# Design review of an antibody Fv against an Opitutae plasmid stabilization protein

Target, a plasmid stabilization protein from Opitutae (possibly one domain of it): MPVELRLSKRFLKSLQKLSDEEHARVEDALIRLQKIWGAPHQHTGLSIRRLHSGYFECRAGLDLRIVYRISLDGLEIVLAGNHDDVRRLLRNE

Starting Fv: VH: EVQLVESGGGLVQPKGSLKLSCAASGFTFSDYYMNWVRQAPGKGLEWVARIDSKSKNYATYYADSVKDRFTISRDDSQSMLYLQMNNLKTEDTAMYYCVRLERLISGIRFNRYLDYWGQGTLVTVSA VL: DIQMTQSTSSLSASLGDRVTISCRASQDIYNRLNWYQQKPDGTVKVLIYYTDKLDSGVPSRFSGSGSGTDYSLTISNLEQEDIATYFCQQAFSERKTFGGGTKLEIK

This is the structural model for those sequences.
């Protein structure tokens, strides 16, 4: 069973800046993230990292990242963006 | 009701210029990406150019076959789309369609497709 | 540019038949594949977007499938009104290129 994804308002706003190709890569990465949830040996291809403040990051492309949080019943998707977008998010935490 | 009405087609000699117009109504034009698509007689559809909305700083994209000769532009205050065609070639002979690009969002799924098409305006390039 | 290939340029079939039209992309397009119908009078409309989602008002006898680089449109129980040319289009990149089209005729 795929884990539930909750899409924050911040995430939805961040998508407005993306190209059509970048949108497709974010979708692909989120589908892959759902598949590996609860499968602790499935860490290839997404480059998952723990960030400060309880956030996690996975890669959707060369300079395209997805920031999320883990909860008891799923994942909250917080942001899609580049390195600077992620730094800006973390600075305000 | 969405309407797209092209105009400005006609007969022109090679190396000539022509400017096509498309009057849009029935929707908030400034929110949408817009395209030109053409079809040469007896041939298939060919995507020609795209112009994005203000939120994307009016980014433009062109097919290789028309790059540096055609310029897509828009006037959001008048709900108008334009295609300036310079250095025309006989291969540019086609029906030219004004087409709206729609965005579909369903959960994490994103897609774009050409949802409304004008009736077209005919451009004929011949000596 | 991403090249879209429809290997069959024309197809003849009988009323009631099931027909399948193929489309191949030059690279993975992540299911961003649309199908358009052009009627003999020249009018064009979208039938299917995102590989298999029917646009509003499109009969359920139309269906789409595929992934990666290989996609298809299937028309079951062919009807007279289905006489048209069918175009695939990739929507992965900003440059929304079309396939060459497949003309469907009824015998």
């Amino acid at each position: 069973m795929p884990v539930e994804l909750r899409l924050s308002k911040r995430f939805l706003k961040s998508l407005q800046k993306l190209s059509d190709e970048e949108h497709a890569r974010v979708e692909d990465a989120l589908i892959r993230l759902q598949k590996i949830w609860g499968a602790p040996h499935q860490h290839t291809g997404l480059s998952i990292r723990r960030l400060h403040s309880g956030y996690f990051e996975c890669r959707a492309g060369l300079d395209l990242r997805i920031v999320y949080r883990i909860s008891l019943d799923g994942l909250e998707i917080v942001l899609a963006g580049n390195h600077d977008d992620v730094r800006r998010l973390l600075r305000n935490e | 009701e969405v309407q797209l009405v092209e105009s400005g087609g006609g007969l022109v000699q090679p190396k000539g210029s022509l400017k096509l117009s498309c009057a849009a109504s029935g929707f908030t034009f400034s929110d949408y990406y817009m395209n030109w698509v053409r079809q040469a007689p007896g041939k298939g559809l060919e995507w020609v150019a795209r112009i994005d909305s203000k939120s994307k700083n009016y980014a433009t994209y062109y097919a290789d076959s028309v790059k540096d000769r055609f310029t897509i532009s828009r006037d959001d205050s008048q709900s108008m789309l334009y295609l300036q065609m310079n250095n025309l070639k006989t291969e540019d002979t086609a029906m030219y369609y004004c087409v709206r690009l729609e965005r579909l969002i369903s959960g994490i799924r994103f897609n774009r497709y050409l949802d409304y098409w004008g009736q077209g305006t005919l451009v004929t390039v011949s000596a | 540019d991403i090249q879209m290939t429809q290997s069959t340029s024309s197809l003849s079939a009988s009323l009631g038949d099931r027909v399948t039209i193929s489309c191949r992309a030059s690279q993975d397009i992540y299911n961003r594949l649309n199908w358009y119908q052009q009627k003999p009078d020249g009018t064009v409309k979208v039938l299917i977007y995102y590989t298999d989602k029917l646009d509003s008002g499109v009969p359920s006898r139309f269906s789409g499938s595929g992934s990666g680089t290989d996609y298809s449109l299937t028309i079951s129980n062919l009807e007279q009104e289905d006489i048209a040319t069918y175009f695939c289009q990739q929507a992965f990149s900003e440059r929304k290129t079309f396939g060459g089209g497949t003309k469907l005729e009824i015998k």

The site was mostly helical. It included a largely acidic stretch from Asp20 to Asp28 and a hydrophobic patch around Leu5, Leu7 and Leu30. In the starting design, CDR-H3 reached the patch, while both chains placed basic side chains against the acidic stretch.

Binder residues carry a VH or VL prefix, and unprefixed residues belong to the target. Numbering is sequential along each chain and follows no antibody scheme. All structures were computed, and every statement about binding rests on a prediction rather than a measurement. Each variant was made from, and compared with, the best design up to that point, called the reference.

1. VH Asn111Leu/VL Arg32Lys ranked higher than the starting design and became the reference. VL Lys32 kept the arginine's salt bridge to Glu27 and its packing against Ala24, while VH position 111 made no consistent contact before or after. Nearby, VH Ile108 exchanged Leu7 and Glu27 for Ile31, VH Arg109 also reached Ile31, and VH Phe110 gained packing against Glu27. CDR-H3 may have settled more favorably, but neither mutation could be credited alone.

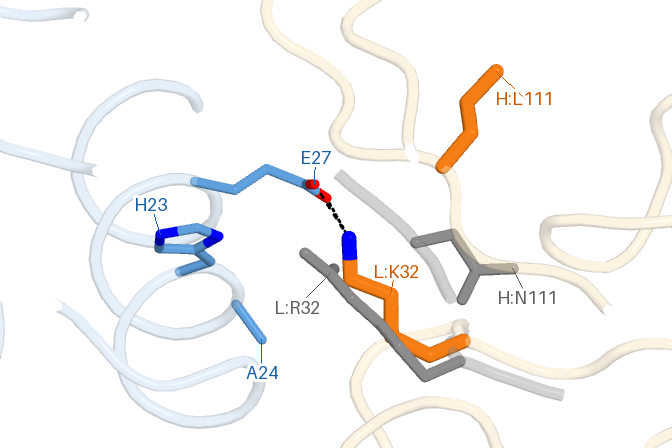
VL Arg32Lys and VH Asn111Leu, with old side chains in gray, new ones in orange, and target His23, Ala24 and Glu27 in blue. Throughout, dashed lines are the polar contacts of just the one model drawn; the discussion ignores those that don't recur across predictions.

2. VH Arg109Val/VL Ser93Arg made the modelled interaction much weaker. The valine lay against Glu27, whereas VH Arg109 had rested on Ile31. VL Arg93 formed a salt bridge with Glu21 in place of the serine's glancing contact with Asp20. Adding a charge pair was therefore not enough, and the lost Ile31 packing may have contributed to the decline.

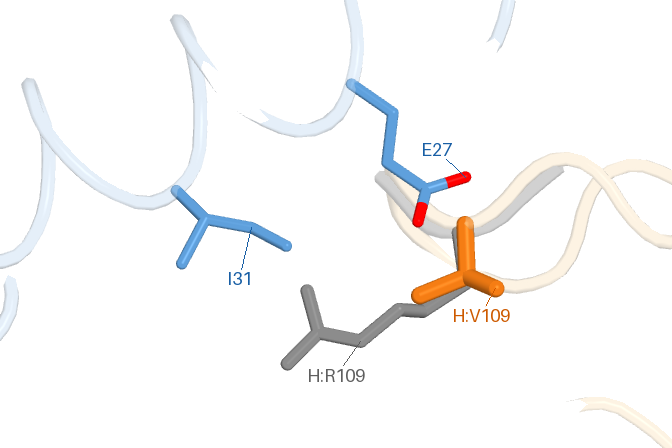
VH Arg109Val with target Glu27 and Ile31.

3. With VH Phe110Leu/VL Tyr30Trp, the modelled interface deteriorated sharply. VH Phe110 had spanned Leu15, His23, Val26 and Glu27; leucine kept the backbone hydrogen bond to Glu27 but packed only against Asp20 and His23. VL Trp30 covered more of the helix yet lacked the tyrosine's hydrogen bond to Arg25. Withdrawal from the hydrophobic Leu15 and Val26 was a plausible cost.

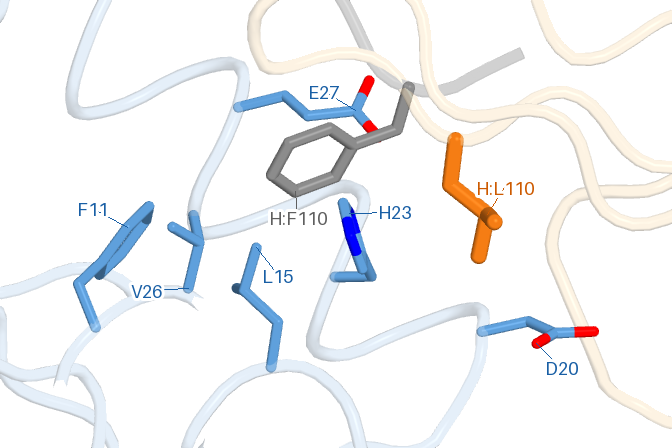
VH Phe110Leu with target Phe11, Leu15, Asp20, His23, Val26 and Glu27.

4. VL Phe92Arg/Lys96Arg was a much poorer predicted binder. VL Arg96 preserved the salt bridge to Asp20. VL Arg92 kept the backbone hydrogen bond to Glu21 and replaced aromatic packing on that residue with a salt bridge, but it brought positive charge close to Arg25. VL Tyr30 also lost its hydrogen bond to Arg25. The ring may have suited this surface better than a charged group.

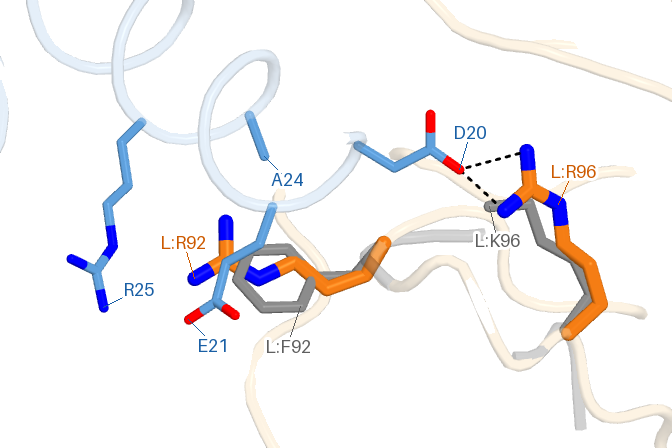
VL Phe92Arg/Lys96Arg with target Asp20, Glu21, Ala24 and Arg25.

5. VL Tyr50Leu/Phe92Arg ranked far lower than the reference. VL Tyr50 had both packed against Glu27 and hydrogen-bonded to it, and leucine did neither. VL Arg92 this time paired with Glu21 and Asp28 but gave up the backbone bond to Glu21. The new salt bridges apparently could not replace what the aromatic residues had supplied.

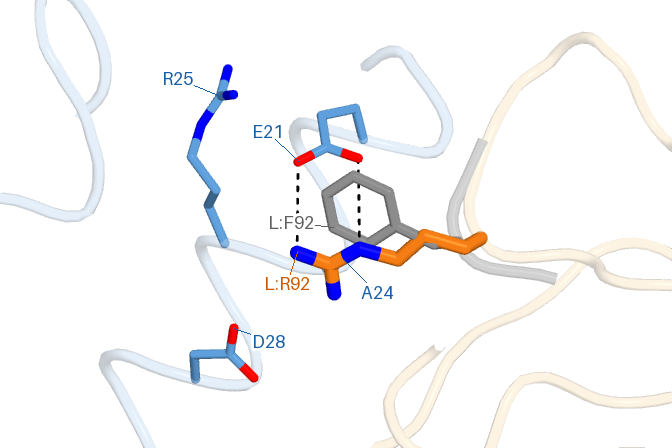
VL Phe92Arg with target Glu21, Ala24, Arg25 and Asp28.

6. VH Ile108Thr/VL Phe92Gly greatly weakened the modelled interaction. The smaller, polar threonine retained Leu5 but no longer reached Leu30 or Ile31. Glycine preserved the backbone bond to Glu21 but had no side chain to lay against Glu21 and Ala24. Both mutations removed nonpolar contact, which probably explained the result.

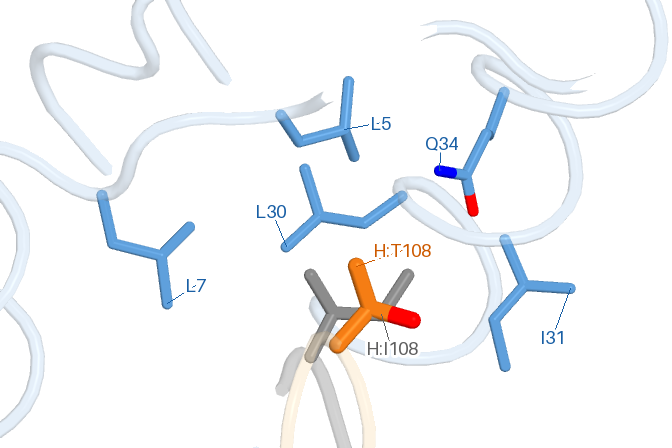
VH Ile108Thr with target Leu5, Leu7, Leu30, Ile31 and Gln34.

7. VH Ile108Leu/Phe110Tyr ranked lower. Leucine kept Leu30 but traded Leu5 and Ile31 for Leu7. Tyrosine hydrogen-bonded to Asp20 and stayed on His23, abandoning Leu15, Val26 and Glu27. Its hydroxyl may have favored a more polar setting, drawing the ring away from the hydrophobic surface that phenylalanine had covered.

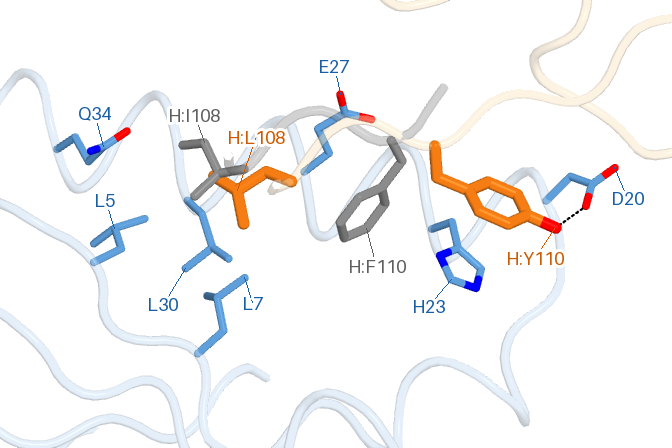
VH Ile108Leu/Phe110Tyr with target Leu5, Leu7, Asp20, His23, Glu27 and Leu30.

8. With VH Leu104Arg/VL Lys96Tyr, the modelled interface improved, and both mutations joined the earlier pair in a new reference. VH position 104 had no consistent target contact in either form. VL Tyr96 only brushed Asp20, where lysine had made a salt bridge. However, VH Arg112 gained packing against Asp20 and a hydrogen bond to its backbone, and VH Lys56 bonded to the backbone of Gln16. Less crowding of positive charge around Asp20 may have helped, although the mutations were not tested separately.

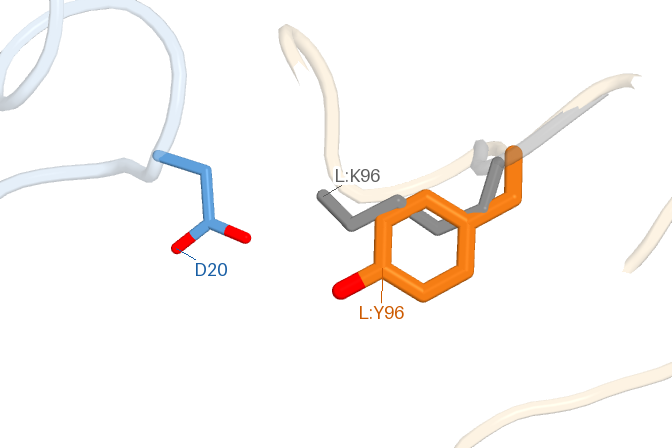
VL Lys96Tyr with target Asp20.

9. VH Arg50His/Arg112Leu was a far poorer predicted binder than the new reference. Both arginines had formed salt bridges with Asp20. Histidine fell out of contact, while leucine still lay against Asp20 but could offer neither a charge nor a side-chain hydrogen bond. A new bond from VL Tyr96 to Asp20 seemed inadequate compensation.

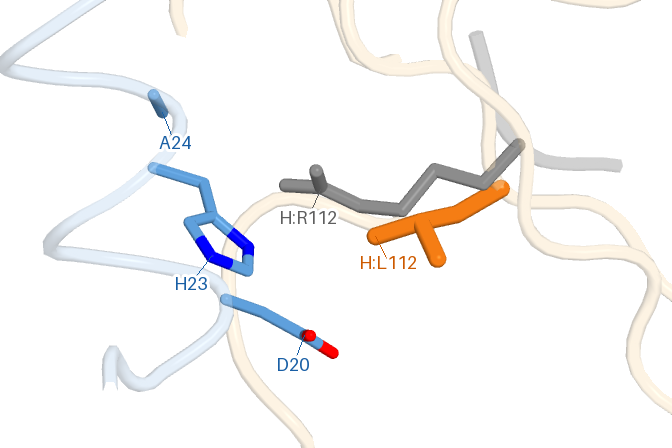
VH Arg112Leu with target Asp20, His23 and Ala24.

10. For VH Ile108Tyr/VL Ser93Arg, the modelled interaction became much weaker. Tyrosine retained the isoleucine's partners and added Leu7 and Gln34, hydrogen-bonding to the latter, while VL Arg93 added a salt bridge to Glu21. Elsewhere, VH Phe110 lost Phe11 and VH Lys56 lost Gln16. With so much gained locally, the contacts did not readily explain so large a drop.

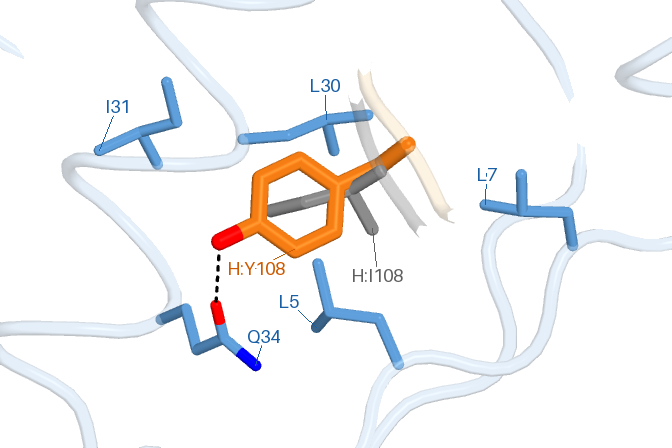
VH Ile108Tyr with target Leu5, Leu7, Leu30, Ile31 and Gln34.

11. VH Ile108Leu/Arg109Ile gave a poorer predicted binder. VH Leu108 still contacted Leu5, Leu30 and Ile31, but VH Ile109 only grazed Glu27 and Ile31, where arginine had packed against Ile31. As with valine in variant 2, a short, branched side chain may have lacked the necessary reach.

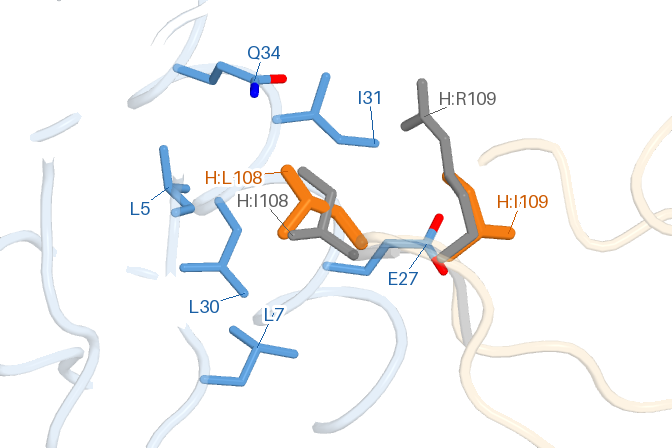
VH Ile108Leu/Arg109Ile with target Leu5, Leu7, Glu27, Leu30 and Ile31.

12. VL Tyr50Phe/Ser93Thr caused a large deterioration in the modelled interface. Phenylalanine remained against Glu27 but lacked the hydroxyl that had donated a hydrogen bond to it. Threonine made only marginal contact with Asp20 and Glu21, whereas serine had rested on Glu21. Either loss could have mattered, though the missing Glu27 bond echoed variant 5.

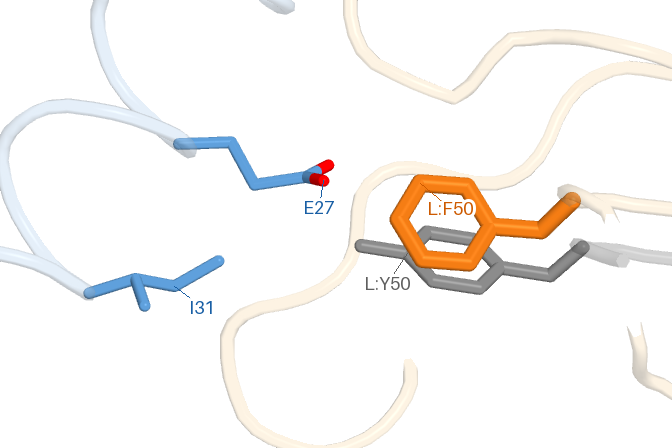
VL Tyr50Phe with target Glu27 and Ile31.

13. VH Ile105Thr/VL Tyr96Ser ranked lower than the reference. The isoleucine had lightly touched Leu7, Leu12 and Leu15, and the tyrosine had skimmed Asp20; neither replacement maintained a contact. VH Phe110 also lost Phe11 and Val26, suggesting that one or both of these peripheral residues helped to position the central ones.

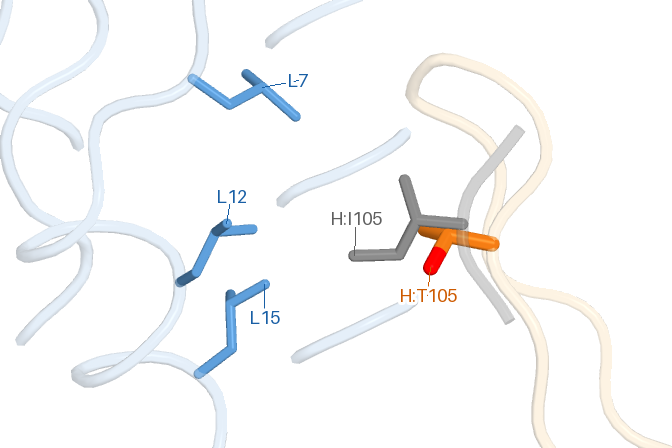
VH Ile105Thr with target Leu7, Leu12 and Leu15.

14. VH Gly107Asn/VL Tyr50Phe left the modelled interaction far weaker. Asparagine, like glycine, scarcely met Leu7. VL Phe50 again packed against Glu27 without a hydrogen bond, and VH Arg103 lost its links to Asp20 and His23. The repeat with a different partner mutation strengthened the case for the tyrosine hydroxyl, although replacing glycine may also have disturbed CDR-H3.

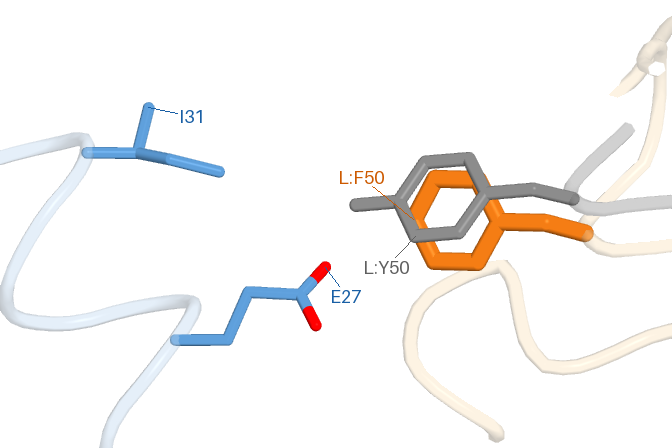
VL Tyr50Phe shown beside target Glu27 and Ile31.

15. VH Arg50Lys/Arg112Lys ranked much lower. Although charge was conserved, VH Lys50 no longer engaged Asp20. VH Lys112 kept the salt bridge and packing there but lost the hydrogen bond to the backbone. Arginine's greater reach and its broad, hydrogen-bonding guanidinium group therefore appeared to matter beyond charge alone.

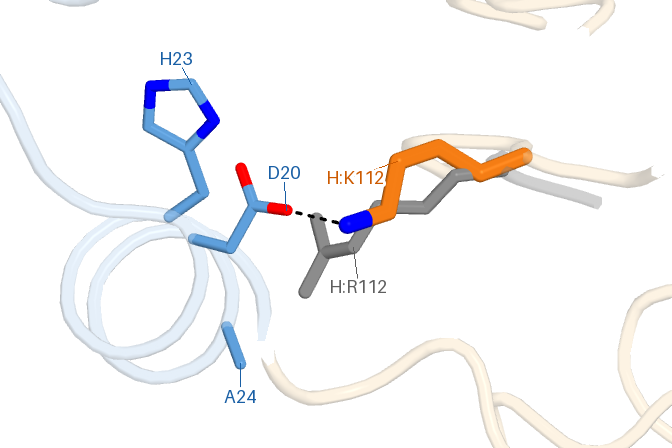
VH Arg112Lys with target Asp20, His23 and Ala24.

16. With VH Phe110Asn/VL Phe92Tyr, the modelled interface deteriorated severely. Asparagine retained His23 and the backbone bond to Glu27 but left Phe11, Leu15 and Val26. VL Tyr92 kept the ring's packing and bonded to Arg25, but lost the backbone bond to Glu21. VH Arg103 also disengaged from Asp20 and His23. As in variants 3 and 7, reduced hydrophobic contact at VH position 110 was a likely contributor.

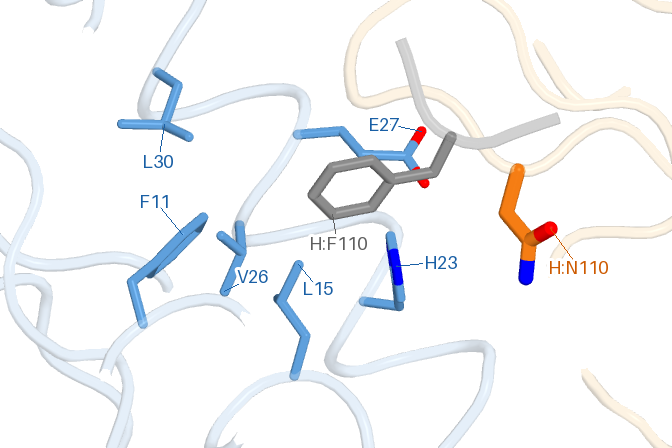
VH Phe110Asn with target Phe11, Leu15, His23, Val26, Glu27 and Leu30.

17. VH Arg103Leu/VL Phe92Asp was a much poorer predicted binder. The complex could not be modelled reliably, so its contacts were unknown. In the reference, VH Arg103 had engaged Asp20 and His23, and VL Phe92 had covered Glu21 and Ala24. Removing a positive charge and adding a negative one probably suited this acidic surface badly.

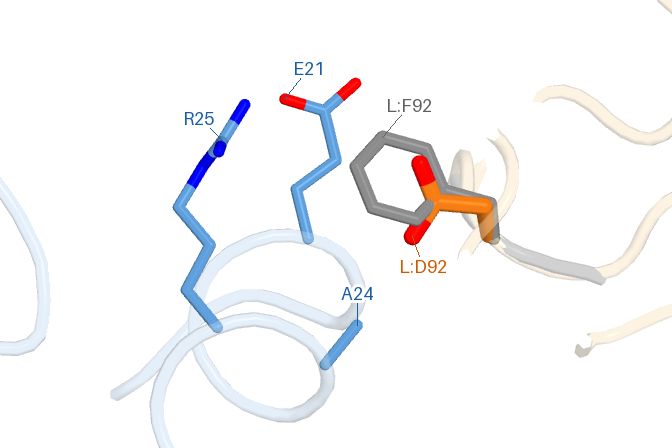
VL Phe92Asp laid onto the reference pose, with target Glu21, Ala24 and Arg25.

18. VH Arg103Leu/Ile105Val ranked far lower. Leucine lost the salt bridge to Asp20 and the hydrogen bond to His23, and valine lost the faint contacts with Leu7, Leu12 and Leu15. VH Phe110 also came away from Phe11 and Leu15, and VH Ile108 shifted off Ile31, suggesting that the seating of the whole loop had changed.

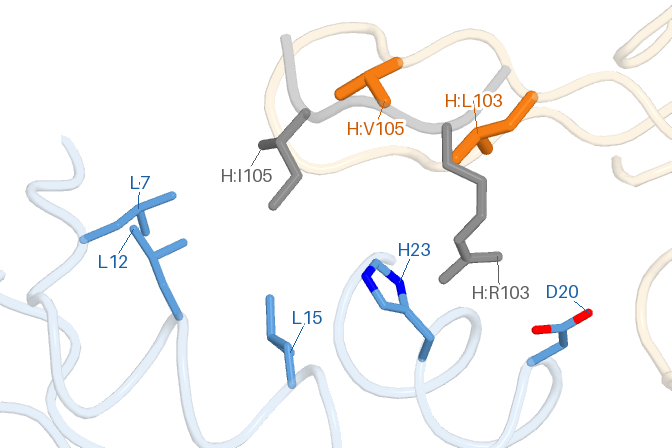
VH Arg103Leu/Ile105Val with target Leu7, Leu12, Leu15, Asp20 and His23.

The best design overall was variant 8, which carried VH Leu104Arg/Asn111Leu and VL Arg32Lys/Lys96Tyr. It ranked far higher than the starting design, and its interface was predicted with confidence.

Final Fv: VH: EVQLVESGGGLVQPKGSLKLSCAASGFTFSDYYMNWVRQAPGKGLEWVARIDSKSKNYATYYADSVKDRFTISRDDSQSMLYLQMNNLKTEDTAMYYCVRLERRISGIRFLRYLDYWGQGTLVTVSA VL: DIQMTQSTSSLSASLGDRVTISCRASQDIYNKLNWYQQKPDGTVKVLIYYTDKLDSGVPSRFSGSGSGTDYSLTISNLEQEDIATYFCQQAFSERYTFGGGTKLEIK

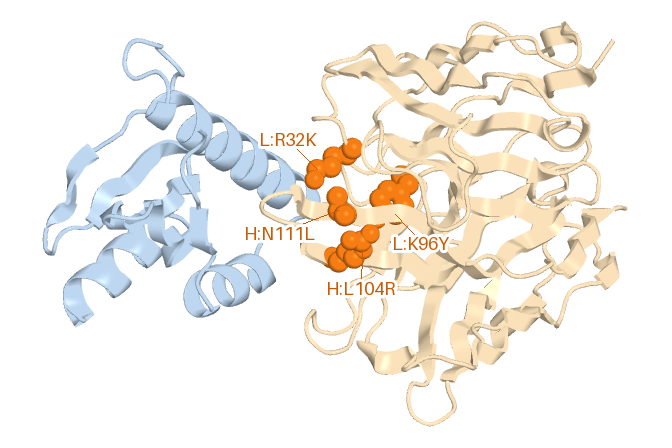
The whole final complex, with the target in pale blue, the binder in pale orange and side chains that differ from the start as orange spheres.

Because mutations were made in pairs, preferences at single positions remained inferences. On the hydrophobic side of the site, the predictions favored phenylalanine at VH 110 across Phe11, Leu15, His23 and Val26, isoleucine at VH 108 against Leu5, Leu30 and Ile31, and the long side chain of VH Arg109 on Ile31. On the acidic side, they favored arginines at VH 50, 103 and 112 around Asp20, the hydroxyl of VL Tyr50 and a basic residue at VL 32 beside Glu27, and the uncharged ring of VL Phe92 over Glu21 and Ala24.

The predictions disfavored variants that replaced those hydrophobic residues, even with close relatives, exchanged the arginines at VH 50 and 112 for lysines, removed the VL Tyr50 hydroxyl or shortened VH Ile105. Arginine at VL 92 or 93 also accompanied large declines despite new salt bridges to Glu21. The modelled interface improved when mutations left the central packing residues and the arginines around Asp20 in place and adjusted their surroundings.